The target was a protein-glutamate methylesterase/protein-glutamine glutaminase from Myxococcota, with this sequence: MTRDRDIRVVVVDDSAFNRQTITSMLSGVGGVAVVGRAGDGNEGLRLALEREPDVITLDLEMPRMDGFTFLRILMRRRPTPVIVISSHARQENVFKALELGALDFIAKPTVTLSPELRAIEAELVDKVLRIGRLQRVSLTERVRPPEPAEPAADRAAPAAAEPDAPLRVACIGASTGGPPALKQVLGALPAGLPIAVLVSQHMPAGFTAAFAERLDAACALDVREARSGDRVRAGRVLVAPGGASLAVERNPDGGVRVRVEAVDDTERAWGRAPRYLPSIDRMMQTAAAVVGGDVLGIVLTGMGDDGADGVRAIRRAGGATVAEAQETAVIFGMPEEAIRTGAVDEVLPLSRIADRIVRHARARR

The starting design was an 80-residue minibinder: MDWDEDELEEALRFLKSWLKSLKERGRSENFKENLKIFEDIAEDMSEFFKGNGVDRDLKEEFEELLREIREVKEEFERRR

Computed backbone of the complex, before any changes:
Amino acid sequence: MTRDRDIRVVVVDDSAFNRQTITSMLSGVGGVAVVGRAGDGNEGLRLALEREPDVITLDLEMPRMDGFTFLRILMRRRPTPVIVISSHARQENVFKALELGALDFIAKPTVTLSPELRAIEAELVDKVLRIGRLQRVSLTERVRPPEPAEPAADRAAPAAAEPDAPLRVACIGASTGGPPALKQVLGALPAGLPIAVLVSQHMPAGFTAAFAERLDAACALDVREARSGDRVRAGRVLVAPGGASLAVERNPDGGVRVRVEAVDDTERAWGRAPRYLPSIDRMMQTAAAVVGGDVLGIVLTGMGDDGADGVRAIRRAGGATVAEAQETAVIFGMPEEAIRTGAVDEVLPLSRIADRIVRHARARR
Amino acid sequence: MDWDEDELEEALRFLKSWLKSLKERGRSENFKENLKIFEDIAEDMSEFFKGNGVDRDLKEEFEELLREIREVKEEFERRR
Repeated sequence: MTRDRDIRVVVVDDSAFNRQTITSMLSGVGGVAVVGRAGDGNEGLRLALEREPDVITLDLEMPRMDGFTFLRILMRRRPTPVIVISSHARQENVFKALELGALDFIAKPTVTLSPELRAIEAELVDKVLRIGRLQRVSLTERVRPPEPAEPAADRAAPAAAEPDAPLRVACIGASTGGPPALKQVLGALPAGLPIAVLVSQHMPAGFTAAFAERLDAACALDVREARSGDRVRAGRVLVAPGGASLAVERNPDGGVRVRVEAVDDTERAWGRAPRYLPSIDRMMQTAAAVVGGDVLGIVLTGMGDDGADGVRAIRRAGGATVAEAQETAVIFGMPEEAIRTGAVDEVLPLSRIADRIVRHARARR
Repeated sequence: MDWDEDELEEALRFLKSWLKSLKERGRSENFKENLKIFEDIAEDMSEFFKGNGVDRDLKEEFEELLREIREVKEEFERRR
């Protein structure tokens, strides 16, 4: 156990009100110290290099060019965990920031400067505490531009699935660090692959449509945010909507579809609501029950243990299971918990996971 | 991550704004340390401006920034 020292935070926000409010929220927390406050990107970068914080909060309501340039330079010079704060109106900026090396994000209720910023306090404090302990050396290896993916796709395009072949499904779960990891894995899949993919990325309501669109632009497969009744079929990726979960179910005609499940309102209260939405376990458990041994379950980077029960269910149903390896996971939490179940068949670095999906798609039965 | 030309133009504007701020604070107690940090970052960026496909005007503007950094550094050293 590492020594119990304060997590050192630099706050970057061009609004004096927001800087003061965020500082106030963090200063009331044992084990957290705000060691710098910056009103623009150059001041933020100076403080990051001078004060060496454990985590930086970055408000993307600043001129976005300043925030993006800040991230690019920071991640090259001294990679530091960055939590971005942004409104729903600026969703594209969030995904750009994540691609530039920001680790996670918090959705705020409006773009306006308001007392409503306090509404993010619980989430902000939780993420600062959980993320602030990352080792910067490991982050350096993960935020550098990866080498080009191995040319697994230099083989001939896969043949179309046999008419009577079983439906093959990959279920992929991710949390912190997940969006760039998913883009890398799914973006490496060849066109015409005879597999359906289901994705549960922990993400707030209202962000997953834009995430799915961004993945769709980078992928040979058709990627969309799932709606209830969407069919699970080869060549399609369905992304679970934030704030809800996917369940897999069988149609009366024998086909497979998804249902979007709302959060139980009796458990939604602060401190009682599930923290892991969309639930990776729910997606995997229902896929295992409906599809059986033709499911490949994959648990990528993230905090917590969501997916652990899912890999158990997939294994019991005769499916295959993969966890992301420690050397590539931004947060080796969910993969580690999955491995601890004893139900994970393979532990693979991120660069090898697309090829594993291709092997699953092509398997003869 | 690779920098495209638009991103390099944005970075150059960011660096120019930073240098202007440093010059306005040229008598601050931390000036020498801040200038060194800035100089190191600007020199790290030089490899991206040397790439194929980068507009000649943009390359020239970056070289001018580097010269301005040296002039500021020399002026500070003369005042010692």

The site was a helical surface of the target, where the hydrophobic L45, L49, F70 and I73 lay among polar and charged residues, including the arginines R46, R72, R76 and R77. The binder met it with its opening loop and first two helices. All structures and outcomes here were computed rather than measured, so each verdict on binding is a prediction.

We begin with W18F+F48W. Against the starting design, our initial parent sequence, the predicted advantage went to the parent. Binder W18, on helix 1, had rested against target N42 and L45, and binder F48, on helix 2, against target R76. One aromatic side chain shrank while the other grew, and the variant had no reliable pose to show which mattered.

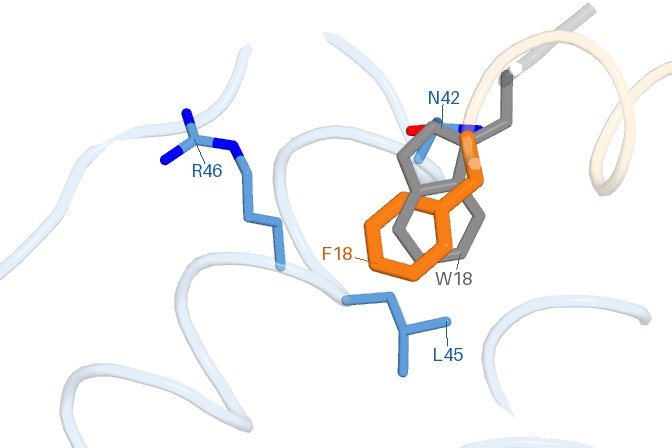
W18F is shown with target N42, L45 and R46, with the old side chain in gray, the new one in orange and target residues in blue. Each close-up shows one of several predicted models, with close polar atoms joined by dashes; the discussion ignores those that don't recur across predictions.

The next step, I41V in helix 2, strongly favored binding in the prediction. The isoleucine had touched target L45, I73 and R77, whereas the valine kept only I73. Yet contacts appeared elsewhere: binder F14 reached target F70, binder S17 hydrogen-bonded to target N42, and binder I37 met target L49. Binder E33 also no longer sat close to the like charge of target E50. Perhaps removing one carbon let the helices settle more snugly. This variant became the parent sequence.

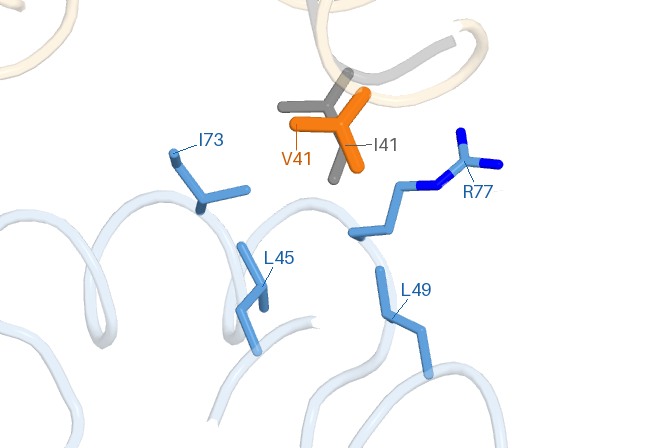
I41V is shown with target L45, L49, I73 and R77.

Given D2P+S17R, the binder was expected to bind much worse. In the loop, proline preserved the backbone hydrogen bond to target R72. On helix 1, arginine gave up the serine's hydrogen bond to target N42 and only grazed N42 and R64. The pose moved, bringing a salt bridge from binder D4 to target K96 but taking binder W18 and N34 off target R46. Either a stiffer loop or the longer side chain could have been responsible, and neither mutation was kept.

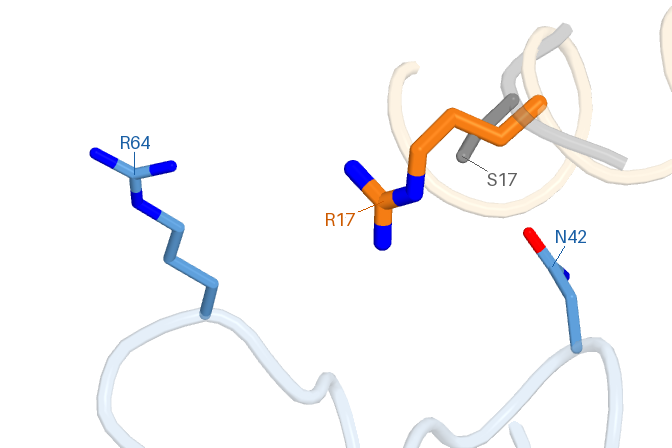
S17R is shown beside target N42 and R64.

With E10N+W18F, the parent sequence held a large predicted advantage. On helix 1, binder E10 had leaned on target M65, and W18 had covered target N42, L45 and R46. The pair removed a charge and shortened both side chains, but no dependable pose emerged to separate those effects.

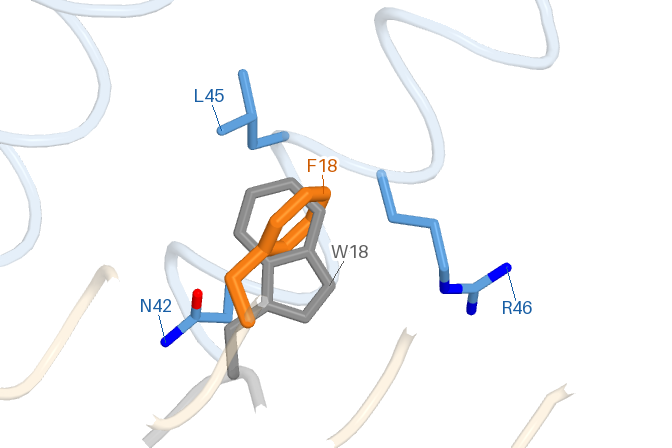
W18F is shown against target N42, L45 and R46.

E7D, also in helix 1, strongly disfavored predicted binding. The glutamate had formed a salt bridge with target R72. Aspartate carries the same charge on a shorter arm and is less comfortable in a helix, so reach or helix stability may have suffered. The variant could not be placed with confidence, leaving both explanations open.

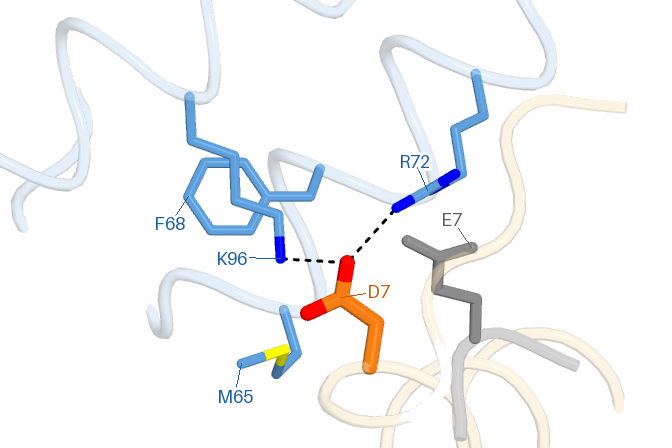
E7D is shown with target M65, F68, R72 and K96.

A binder carrying W18F+E61S was likely, by the modelling, to bind far worse, and it too lacked a trustworthy pose. Binder E61, on helix 3, had made no lasting contact with the target, while W18 had lain across target N42, L45 and R46. That pointed toward the lost tryptophan, although serine might also have weakened helix 3.

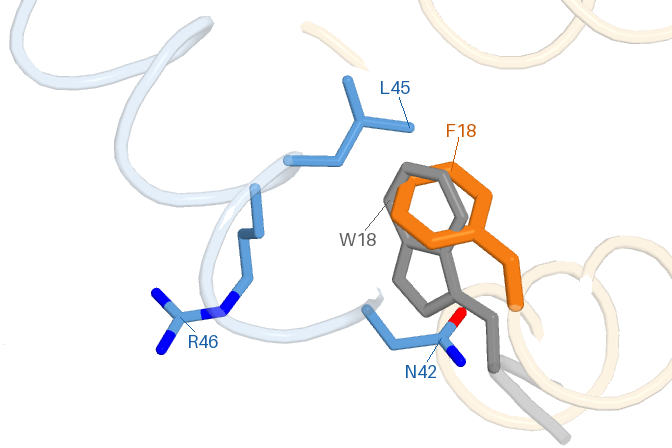
Target N42, L45 and R46 are drawn alongside W18F.

For F14R against the parent sequence, the prediction went heavily to the parent. From helix 1, the phenylalanine had nestled among target G41, N42, L45, D66, T69, F70 and I73. The variant had no convincing pose, but a flexible, charged side chain was plausibly a poor substitute for a flat ring in that partly hydrophobic hollow.

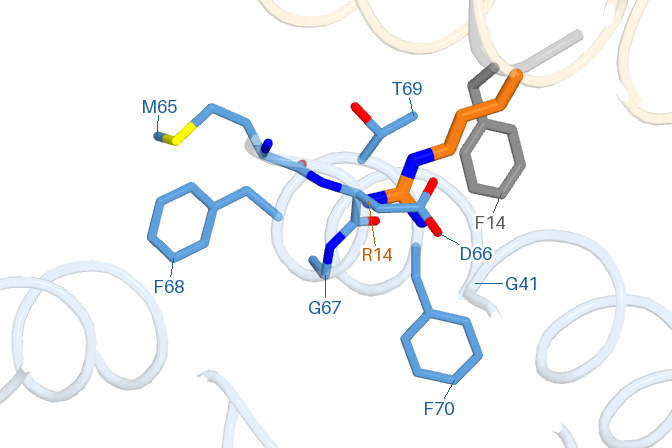
F14R, laid onto the earlier design's pose, is shown with target residues including G41, D66, T69 and F70.

W3Y+D40W was predicted to work strongly against binding. Binder W3, in the loop, had lain against target R72, and binder D40, on helix 2, had formed a salt bridge with target R77. The step shrank one aromatic surface and replaced an acid with a bulky ring. Without a reliable pose, the loss could not be assigned to either.

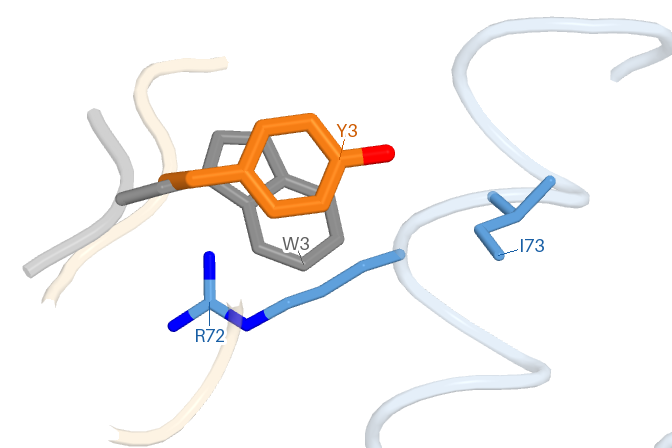
W3Y, laid onto the earlier design's pose, is shown with target R72 and I73.

With S17R+R25E in helix 1, the binder was expected to bind better. This time R17 formed a salt bridge with target D66, replacing the serine's hydrogen bond to N42. Binder R25 had been near the like charge of target R46, whereas E25 made no persistent contact. Binder W3 also reached target I73, though the bridge from binder D40 to target R77 dropped out. Better charge matching was a reasonable explanation, but the earlier result with D2P showed that S17R was no guarantee. Both mutations entered the parent sequence.

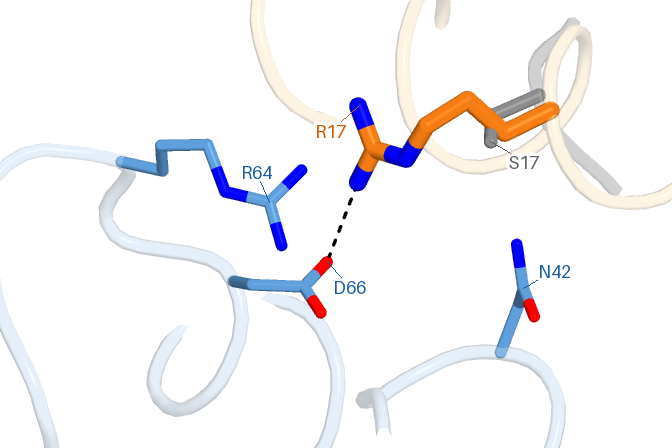
S17R is shown with target N42, R64 and D66.

Comparing E10D+E47L with that new parent gave the predicted advantage to the parent. Binder D10 touched target R64 and hydrogen-bonded to the backbone of M65, the residue E10 had leaned on. On helix 2, however, leucine could not replace the salt bridge from binder E47 to target R76. The binder also shifted, and its R17 traded target D66 for target D40 and N42. The new contacts apparently did not repay the lost ones.

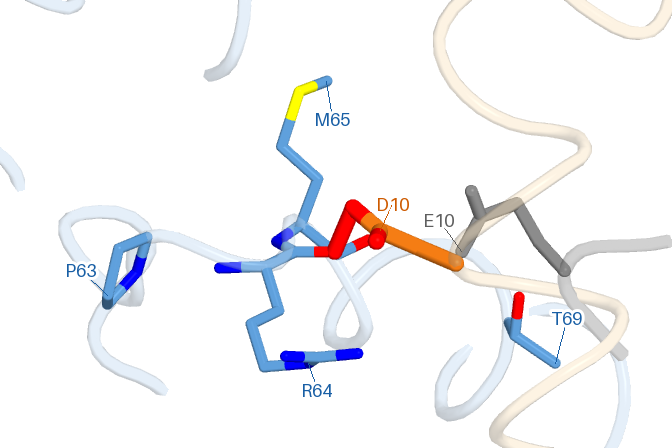
E10D is shown with target P63, R64, M65 and T69.

E33R+F76Y favored binding in the prediction. In the parent, binder E33 on helix 2 was again close to target E50, acid facing acid. Arginine instead lay against E50 and formed a salt bridge with it. Binder position 76, on helix 3, had no consistent target contact with either ring. The charge reversal was therefore the likelier cause, though it was not tested alone, and both mutations were carried forward.

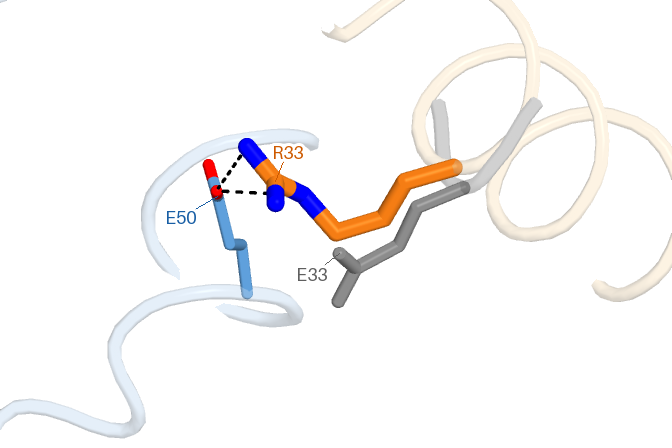
E33R is shown with target E50.

Given M1L+W18F, the binder was predicted to bind much more weakly. Binder M1, in the loop, had only brushed target R72, and leucine brushed R72 and L100. Binder F18 still met target N42 and R46, with a backbone hydrogen bond to N42, but lost the tryptophan's contact with L45. Binder W3 also left target I73, and binder I37 left target E50. The smaller ring may have covered too little of the site.

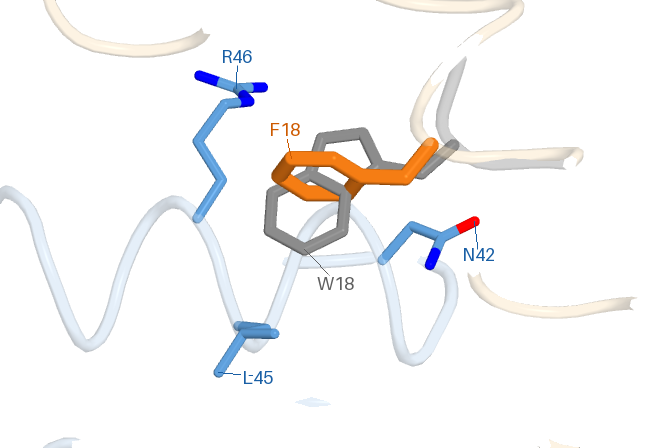
W18F is drawn beside target N42, L45 and R46.

For E7D+W18F, the predicted advantage lay overwhelmingly with the parent sequence. The step shortened both the acid that had bridged to target R72 and the ring that had spanned target N42, L45 and R46. No credible pose resulted, as had happened with E7D alone, so the contribution of W18F remained uncertain.

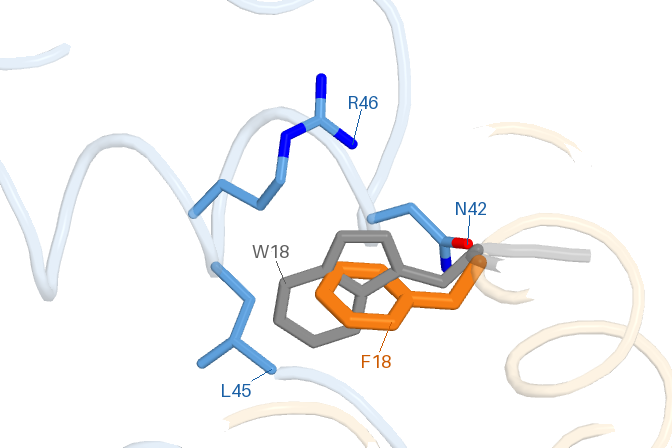
W18F appears with target N42, L45 and R46.

The best design overall carried S17R+R25E+E33R+I41V+F76Y. It was predicted to bind far better than the start, with a confidently modelled interface: MDWDEDELEEALRFLKRWLKSLKEEGRSENFKRNLKIFEDVAEDMSEFFKGNGVDRDLKEEFEELLREIREVKEEYERRR

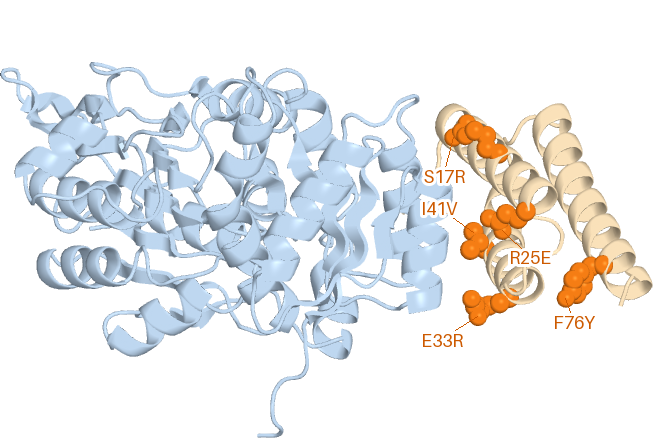
The final complex is shown with the target in pale blue, the binder in pale orange and side chains that differ from the start as orange spheres.

So what did this target want? The predictions favored an aromatic core, with binder F14 in the hollow around target L45, F70 and I73, and binder W18 across target N42, L45 and R46. Toward the edges, binder W3 lay on target R72 and I73, binder I37 on target L49, and binder F48 on target R76. At binder position 41, valine was preferred to the larger isoleucine.

Around that core, the predictions favored complementary charges. Binder E7 paired with target R72, binder E47 with target R76, and binder D40 and D44 with target R77, the D40 bridge having returned in the final model. Binder R17 and R33 answered target D66 and E50.

The clearest mutations to avoid were F14R and E7D, each strongly disfavored on its own. Every variant containing W18F was also predicted to be worse, although it always came with a second mutation. With the same caveat, the predictions argued against replacing the binder's acids at positions 40 and 47 with hydrophobic side chains.